A helix-borne phenylalanine lay at the center of the site where an antibody Fv was modelled against its target, an ArsR family transcriptional regulator from Enterobacteriaceae. Every structure and effect described here came from computational prediction, with nothing measured.

Target sequence: MIQYLIKSKVDRIQCNDTGKRIYETLAYLYKGKPTPLKYSDVLHRAGCSEAGLKFWLKQLSNFGVIEIKELSFSTFNLKRLSKEIEFIYSTL

Starting antibody: VH: QVELVQSGAEVKKPGESLKISCKGSGYTFTNNPTGWVRQAPGKGLEWMGIISPLLSAIRYSPSFQGQVTISADKSISTAYLQWSSLKASDTAMYYCATIFGNPFTFDYWGQGTLVTVSS VL: DIALTQPASVSGSPGQSITISCTGTSSDVGDLKYVSWYQQHPGKAPKLMIYDVSKRPSGVSNRFSGSKSGNTASLTISGLQAEDEADYYCSSRPNSETALVFGGGTKLTVL

Predicted complex (target, then binder):
């Protein structure tokens, strides 16, 4: 498991492999401007369950790593993504 | 039933340390960020910072960066706000609040902890 | 460094509608992202009244509504009642993404 500690200049987050793959998938798909995405495309590319996707989208959004807006049952708008993410781990 | 219960009022002198607490119950504490909000007597609300226990991550308001320490203990569902050396200007009501399902929205608030710092 | 401007006070009579404004006066807050409104009675914790500009939490009266136009968000209270007398705070997420910012607050007096 990769653990992350936040520093003032770079967003560092602790998440599991699923959370990391979801973030990396969003970062790959994000066009630098509000980007409509299908939940199905994201979960397929990230290799996760629908429950895992919804959980991590909520966690990343609630802390401000991403900004999303649901457009329909099957689509959402990725409005903003923090590009200054560093995946880190704790030796604890 | 979602509840945030804060530690009791404090009367301190300048230079003393203090750690106040906020215990969450009725929800998954680890999955829901906890924020701290200050309200000086007769003044408005000021956002101090927020902690995500799940992400092991803390964000501070620039006005409070280096002035306080925010922490949490997941095992007892408790967030903390801590000063190493109190000042008279730290006299205020301190609220904890949690984000519960909607980004940057404090759905549930603790009852507040009054901190009085006087010489 | 507070960049969300609210009027210091607003008053109205029972049954009237009143509007409280919240203006993002800098480029950092002018987009008014994730606007929420909180009601605070004296000696009590704030209570969430409106989130995401215009959405009401369960249990909040439909007399409370929110909107946004340009760099100004608005809370409207229709059918004003005595118990609406309180302080009201807006909040928004700045573009810098380093903070959540509260407005300075508005005291509503019901005459």
């Amino acid at each position: 498991m990769i653990q992350y500690l936040i520093k003032s200049k770079v967003d560092r987050i602790q998440c599991n492999d699923t959370g990391k793959r979801i973030y990396e998938t969003l970062a790959y798909l994000y066009k630098g401007k509000p980007t409509p995405l299908k939940y199905s495309d994201v979960l397929h590319r990230a290799g996760c369950s629908e429950a895992g996707l919804k959980f991590w989208l909520k966690q990343l959004s609630n802390f401000g790593v991403i900004e999303i807006k649901e457009l329909s049952f099957s689509t959402f708008n990725l409005k903003r993504l923090s590009k200054e993410i560093e995946f880190i781990y704790s030796t604890l | 039933q979602v509840e945030l219960v804060q530690s009791g009022a404090e009367v301190k002198k300048p230079g003393e340390s203090l750690k106040i607490s906020c215990k969450g119950s009725g929800y998954t504490f680890t999955n829901n960020p906890t924020g701290w909000v200050r309200q000086a007597p007769g003044k408005g609300l000021e956002w101090m910072g927020i902690i995500s226990p799940l992400l092991s991550a803390i964000r501070y308001s620039p006005s409070f960066q280096g002035q306080v320490t925010i922490s949490a203990d997941k095992s007892i569902s408790t967030a903390y706000l801590q000063w190493s050396s109190l000042k008279a200007s730290d006299t205020a009501m301190y609220y904890c609040a949690t984000i519960f399902g909607n980004p940057f929205t404090f759905d549930y608030w603790g009852q507040g902890t009054l901190v009085t710092v006087s010489s | 460094d507070i960049a969300l401007t609210q009027p210091a006070s607003v008053s109205g009579s029972p049954g009237q509608s009143i509007t409280i404004s919240c203006t993002g006066t800098s480029s950092d807050v002018g987009d008014l992202k994730y606007v929420s409104w909180y009601q605070q009675h004296p000696g009590k914790a704030p209570k969430l009244m409106i989130y995401d500009v215009s959405k009401r939490p369960s249990g909040v009266s439909n007399r409370f509504s929110g909107s946004k136009s340009g760099n100004t968000a608005s809370l409207t209270i229709s059918g004003l009642q005595a118990e609406d007398e309180a302080d009201y705070y807006c909040s928004s997420r700045p573009n810098s993404e380093t903070a959540l910012v509260f407005g300075g607050g508005t005291k509503l007096t019901v005459l």

Heavy- and light-chain residues carry the prefixes H: and L:, and unprefixed residues belong to the target. Numbering is sequential along each chain, without an antibody scheme.

That phenylalanine, Phe63, faced CDR-H2. Nearby were the helix residues Phe55, Trp56 and Asn62, and a stretch running from Asp11 to Gln14. The light chain met Glu67 and Arg80. Each trial mutated the best design so far, called the parent sequence.

Trial 1 introduced H:Asn31Ile/H:Leu55Arg. The asparagine had rested against Phe55, while the leucine touched Phe63 and shared a backbone hydrogen bond with Gln14. The prediction was that the pair probably impaired binding severely. No reliable pose emerged, so new contacts could not be read. Placing a charge beside the Phe63 ring may have been costly, although neither mutation was tested alone.

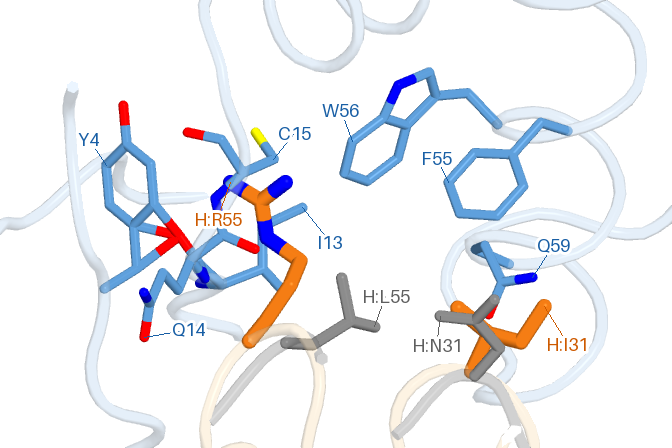
H:Leu55Arg and H:Asn31Ile with Gln14, Phe55 and Trp56, showing old side chains in gray, new ones in orange and target residues in blue. Dashes in these pictures mark polar contacts in a single prediction; a bond that most other predictions lack is treated as absent in the text.

Trial 2 combined H:Ser52Phe/H:Ala57Ile/H:Phe104Tyr. The serine and alanine had both lain against Phe63, and the phenylalanine against Gly64. The set was worth a look because it sharply weakened predicted binding. The antibody could not be placed with confidence. Enlarging two small residues plausibly filled the space Phe63 needed, though the added tyrosine hydroxyl could also have contributed.

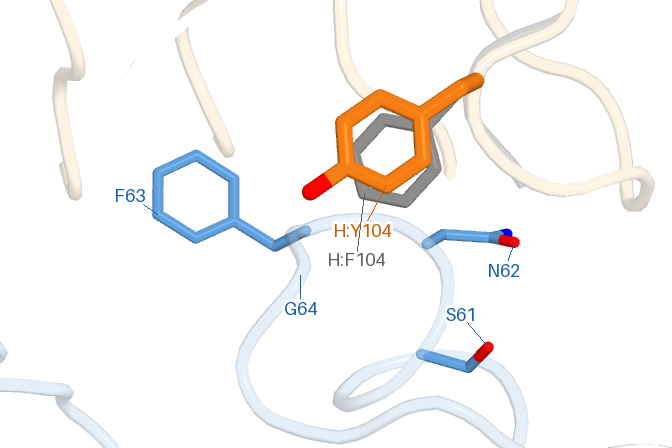
H:Phe104Tyr with target residues Ser61 through Gly64.

Trial 3 made H:Leu54Gly, at a leucine nestled against Phe55, Trp56 and Gln59. When this mutation was introduced, the computed verdict for binding was a large impairment, with no trustworthy pose. Glycine removes the whole side chain and loosens the backbone, so the loop likely lost both its hydrophobic hold on the helix and some rigidity.

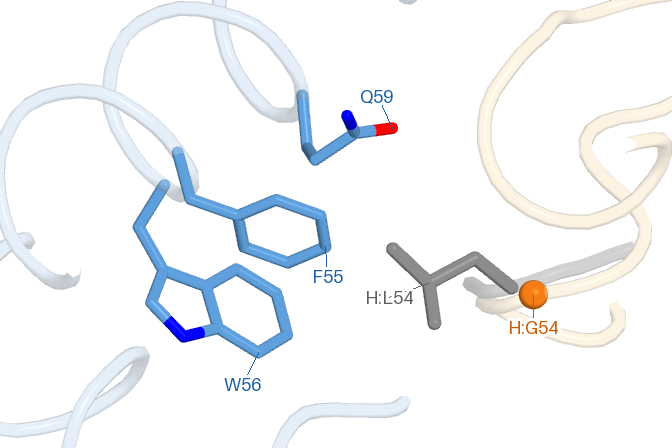
H:Leu54Gly with Phe55, Trp56 and Gln59.

Trial 4 tested H:Leu54Thr/H:Arg59Phe, changing the same leucine along with an arginine that formed a salt bridge to Asp11, leaned on Phe63 and hydrogen-bonded to its backbone. Binding-wise, the variant was predicted to be impaired, and its placement was uncertain. Threonine offers less nonpolar surface than leucine, and phenylalanine can make neither of the arginine's polar bonds. Either loss could have been responsible.

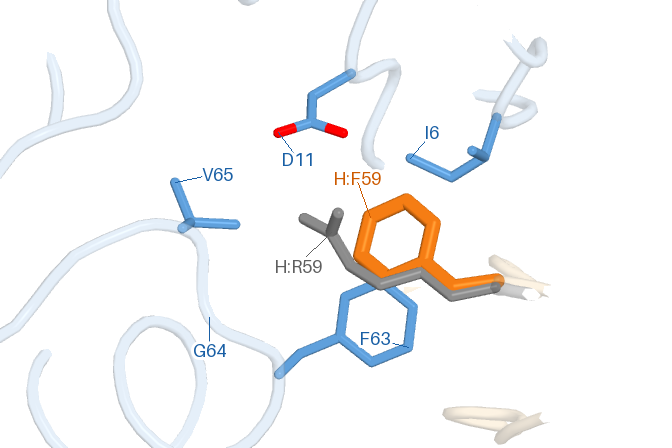
H:Arg59Phe with Asp11, Phe63 and Val65.

Trial 5 paired H:Asn31Asp/H:Arg59Pro, altering the neighbor of Phe55 and the arginine spanning Asp11 and Phe63. With these mutations, the antibody was expected to grip the target far worse. No dependable complex was obtained. Proline would forfeit the salt bridge and might distort the backbone, while aspartate would bring a negative charge to an aromatic surface.

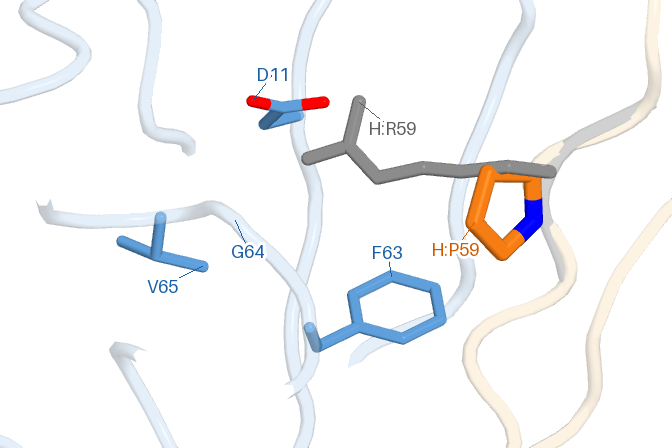
H:Arg59Pro with Asp11, Phe63 and Gly64.

Trial 6 introduced L:Val35Leu in CDR-L1, where the valine had no consistent target contact. According to the prediction, it probably made little or no difference to binding. The leucine also stayed clear of the target, which would explain the indifference to an extra carbon. The starting design remained the parent sequence.

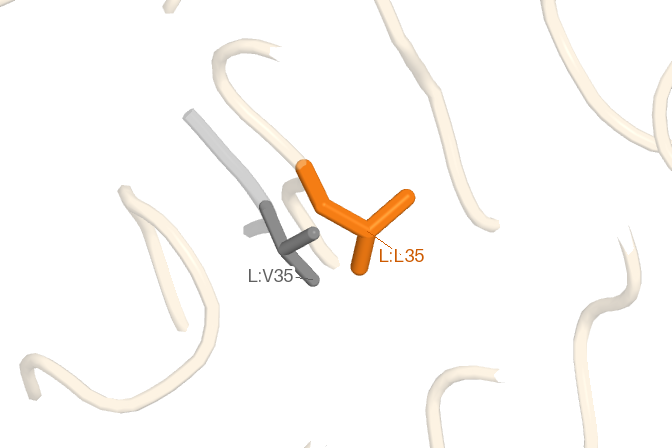
L:Val35Leu, with no target residue near enough to draw.

Trial 7 combined H:Ser56Val/H:Ile58Val/H:Asn102His. The serine had touched and hydrogen-bonded to Gln14, whereas the isoleucine only grazed Phe63 and the asparagine only grazed Asn62. The trio merited attention because it improved predicted binding, and it became the parent sequence. H:Val56 lay against Gln14 without the hydrogen bond, H:Val58 still brushed Phe63, and H:His102 had no steady partner. L:Glu97 also stopped packing against Arg80. These contacts did not explain the gain. The valines might have favored a useful loop shape, but no single mutation could be credited.

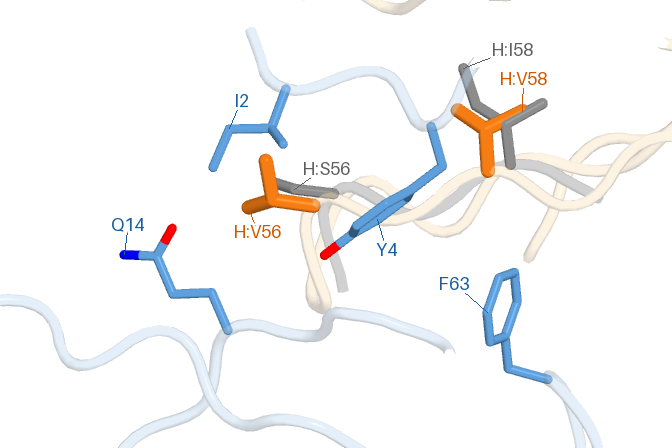
H:Ser56Val and H:Ile58Val with Tyr4, Gln14 and Phe63.

Trial 8 made H:Leu55Ile. In the parent sequence, this leucine touched Ile13 and Phe63 and kept its backbone bond to Gln14. Once the mutation was in place, the modelled verdict was much weaker binding, without a settled pose. The two side chains are isomers, so shape was the likely issue. Isoleucine branches next to the backbone, which may have disturbed the packing or the main-chain pairing.

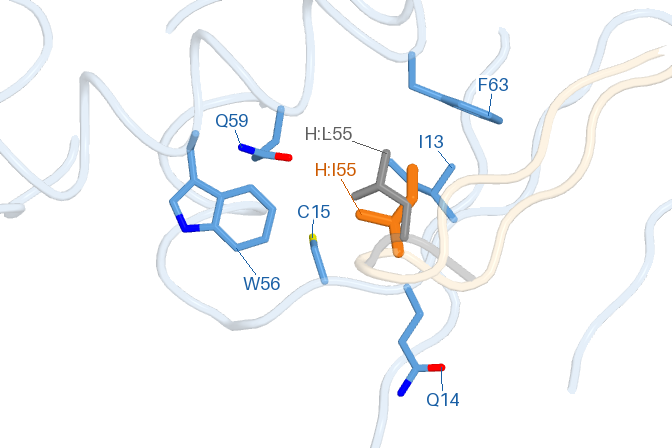
H:Leu55Ile with Ile13, Gln14 and Phe63.

Trial 9 tested H:Ala57Leu/H:Phe104Leu. The alanine had fitted against Ile13 and Phe63, and the phenylalanine had covered Gly64. In terms of predicted binding, the variant was greatly impaired, and its contacts could not be assigned. Leucine may have been too large for the first position and a poor substitute for a flat ring at the second. As in trial 2, the two positions changed together, leaving their effects entangled.

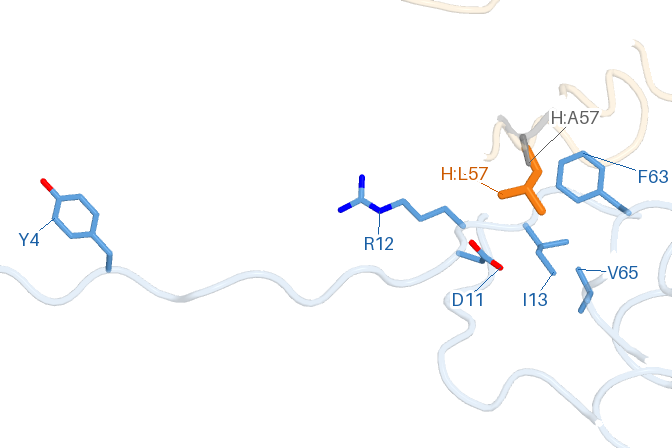
H:Ala57Leu with Ile13, Phe63 and Val65.

Trial 10 introduced H:Asn31Thr/H:Val58Met/L:Tyr34Lys. The old residues had respectively contacted Phe55, skimmed Phe63 and rested on Glu67. With this set, the antibody's computed grip was far poorer, and no credible pose was found. A lysine near Glu67 might seem attractive, but any charge benefit was apparently outweighed by loss of the tyrosine ring or by the heavy-chain mutations.

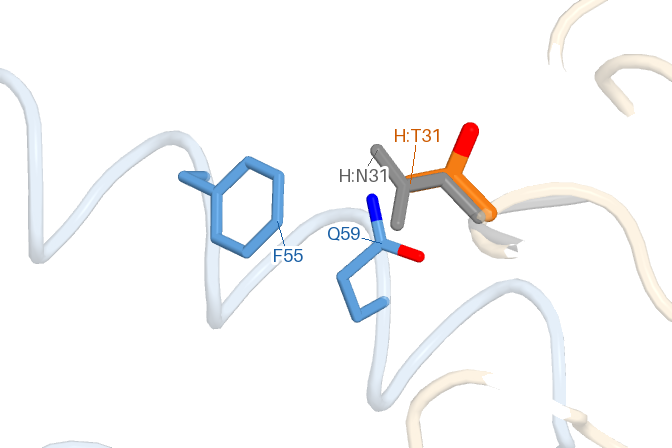
H:Asn31Thr with Phe55 and Gln59.

Trial 11 paired H:Ile51Trp/H:Val56Leu, at an isoleucine that scarcely reached Phe63 and the valine beside Gln14. The model indicated that the pair probably damaged binding badly. Without a reliable structure the cause stayed open, though a bulky tryptophan could have deformed CDR-H2 even from a position with little direct contact.

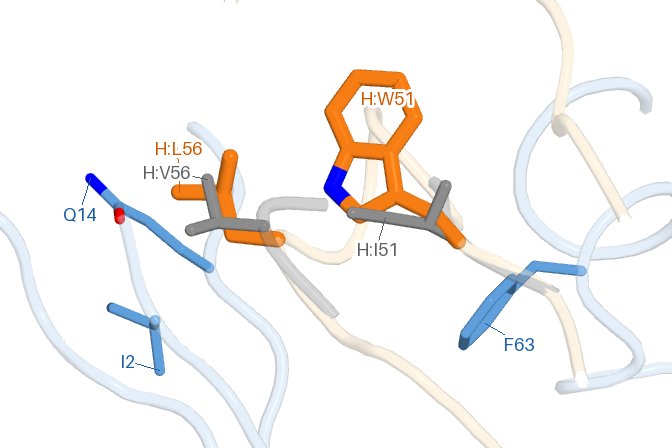
H:Val56Leu and H:Ile51Trp with Ile2, Gln14 and Phe63.

Trial 12 made L:Arg93Lys/L:Ala99Arg in CDR-L3. The arginine had formed a salt bridge with Glu67, and the alanine had no regular target contact. This pair deserved a look because it greatly strengthened predicted binding, and both mutations joined the parent sequence. L:Lys93 kept the salt bridge and also packed against Glu67, despite lying near the like-charged Arg80. L:Tyr34 gained a hydrogen bond to Glu67, while L:Lys33 lost its salt bridge there. A better fit around the glutamate was a plausible cause. L:Arg99 found no steady partner on the target, but an indirect contribution could not be excluded.

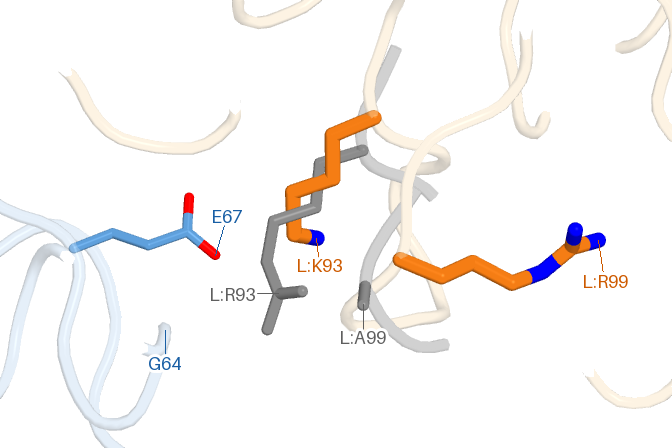
L:Arg93Lys and L:Ala99Arg with Gly64 and Glu67.

Trial 13 combined H:Val56Ser/H:Phe100Val/L:Lys93Arg. It restored the original residues facing Gln14 and Glu67 and shrank a phenylalanine that just reached Lys58. When these were introduced, the computed verdict for binding was severe impairment, with no secure placement. That was consistent with H:Val56 or L:Lys93 having helped earlier, but H:Phe100 might equally have been supporting CDR-H3.

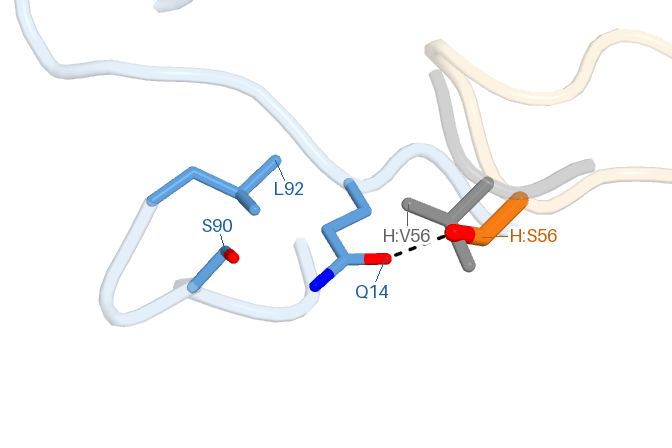
H:Val56Ser with Gln14, Ser90 and Leu92.

Trial 14 tested H:Val58Tyr/H:Arg59Asn/L:Asp52Gly. The valine and aspartate had made only glancing contact with Phe63 and Lys69, respectively, while the arginine linked Asp11 to Phe63. Binding-wise, the variant was predicted to be far worse, and its pose was unresolved. Short, neutral asparagine could not have preserved the salt bridge. Every replacement of H:Arg59 had accompanied a loss, though always alongside other mutations.

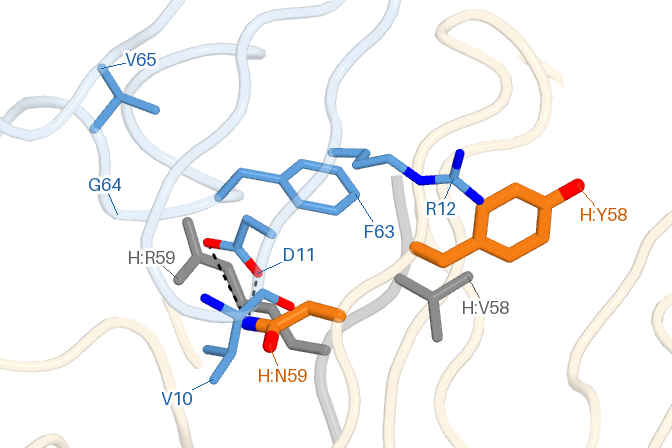
H:Arg59Asn and H:Val58Tyr with Asp11, Arg12 and Phe63.

Trial 15 introduced L:Thr98Arg, where the threonine had sat against Gly64. With this mutation, the antibody was predicted to grip the target better, and it was carried forward. The arginine formed salt bridges with Asp11 and Glu84, hydrogen-bonded to the Lys9 backbone and lay along Ser82. H:Phe104 also gained contact with Glu67. The long, positive side chain seemingly reached an acidic patch that threonine could not, and here the gain belonged to one mutation.

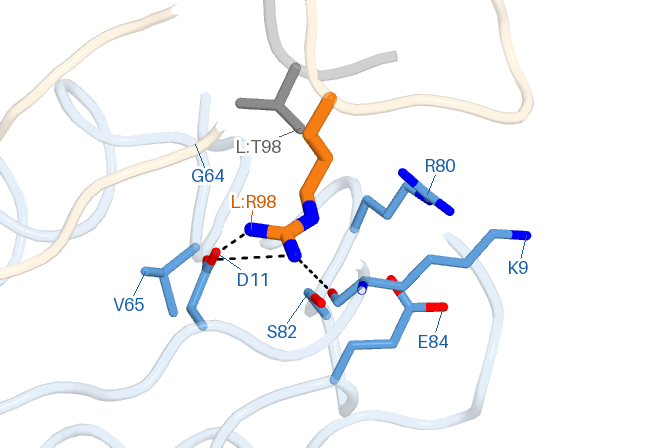
L:Thr98Arg with Lys9, Asp11, Ser82 and Glu84.

Trial 16 made H:Ser52Thr, at the serine lying against Phe63. By the computed result, this probably impaired binding greatly, and no convincing pose remained. Threonine keeps the hydroxyl and adds only a methyl group, so the result suggested very little spare room beside the ring. That also fitted the outcome with phenylalanine here in trial 2.

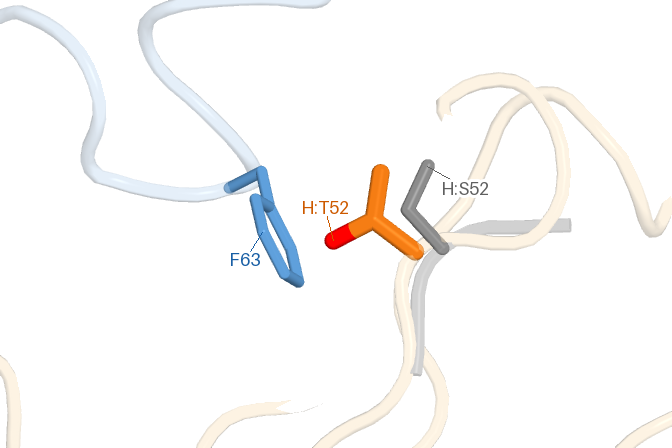
H:Ser52Thr with Phe63.

Trial 17 tested H:Ile99Ser, at a CDR-H3 isoleucine that pressed on Asn62. The mutation was worth examining because it reduced predicted binding by a wide margin. The serine made no lasting target contact, and the antibody shifted position. Glu67 lost both its contact with H:Phe104 and its salt bridge to L:Lys93. The isoleucine's bulk therefore seemed to brace an orientation on which both chains depended.

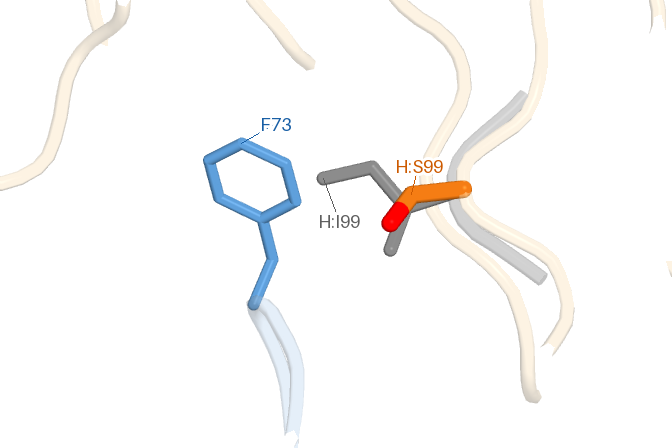
H:Ile99Ser with target residue Phe73.

Trial 18 paired H:Ile50Arg/H:His102Ser. The isoleucine had flanked Phe63, and the histidine now lightly brushed Asn62. With both introduced, the predicted verdict for binding was a large impairment, and the complex could not be modelled confidently. A long, charged residue in the largely nonpolar lining around Phe63 was the likelier cause, although it was not isolated.

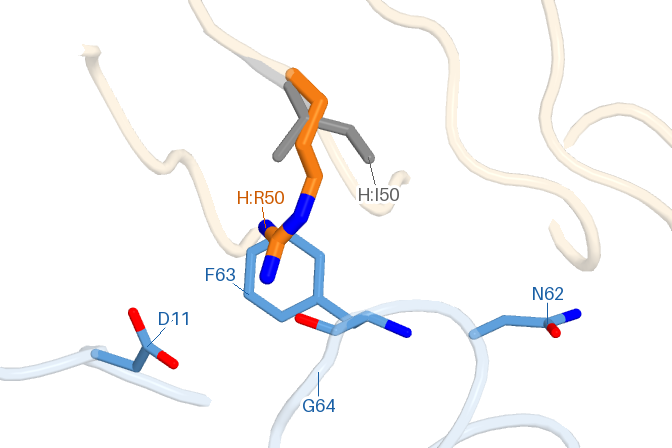
H:Ile50Arg with Asp11, Asn62 and Phe63.

The best design was the one from trial 15, carrying H:Ser56Val/H:Ile58Val/H:Asn102His/L:Arg93Lys/L:Thr98Arg/L:Ala99Arg. Its interface was modelled with confidence, and its predicted binding was far better than that of the starting antibody.

Final sequence: VH: QVELVQSGAEVKKPGESLKISCKGSGYTFTNNPTGWVRQAPGKGLEWMGIISPLLVAVRYSPSFQGQVTISADKSISTAYLQWSSLKASDTAMYYCATIFGHPFTFDYWGQGTLVTVSS VL: DIALTQPASVSGSPGQSITISCTGTSSDVGDLKYVSWYQQHPGKAPKLMIYDVSKRPSGVSNRFSGSKSGNTASLTISGLQAEDEADYYCSSKPNSERRLVFGGGTKLTVL

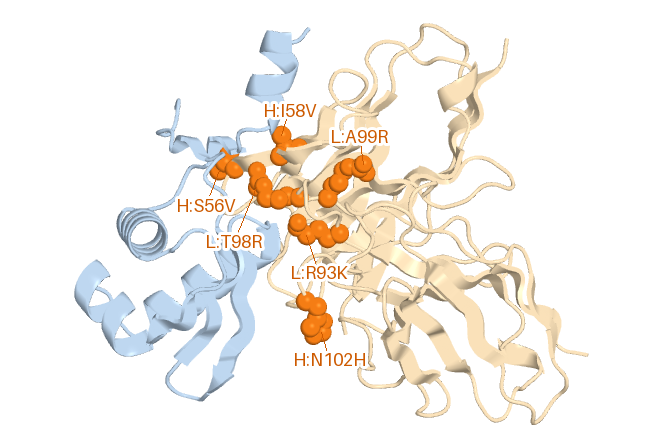
The whole final complex, with the target in pale blue, the antibody in pale orange and side chains that differ from the start as orange spheres.

Overall, the predictions favored a close-fitting cradle for Phe63, built from hydrophobic H:Ile50 and H:Leu55 and small H:Ser52 and H:Ala57, with a backbone bond from H:Leu55 to Gln14. Along the helix they favored substantial aliphatic side chains, H:Leu54 against Phe55 and Trp56 and H:Ile99 against Asn62. Single mutations supported the preferences at H:Ser52, H:Leu54, H:Leu55 and H:Ile99. The case for the others, and for keeping H:Asn31, H:Val56 and the rings of H:Phe104 and L:Tyr34, rested on combined changes.

Around that core, the predictions favored positive side chains that reached target carboxylates: H:Arg59 to Asp11, L:Arg98 to Asp11 and Glu84, and L:Lys93 to Glu67. They disfavored extra bulk, altered branching or new charge in the Phe63 cradle, as well as trimming the helix contacts or giving up H:Arg59.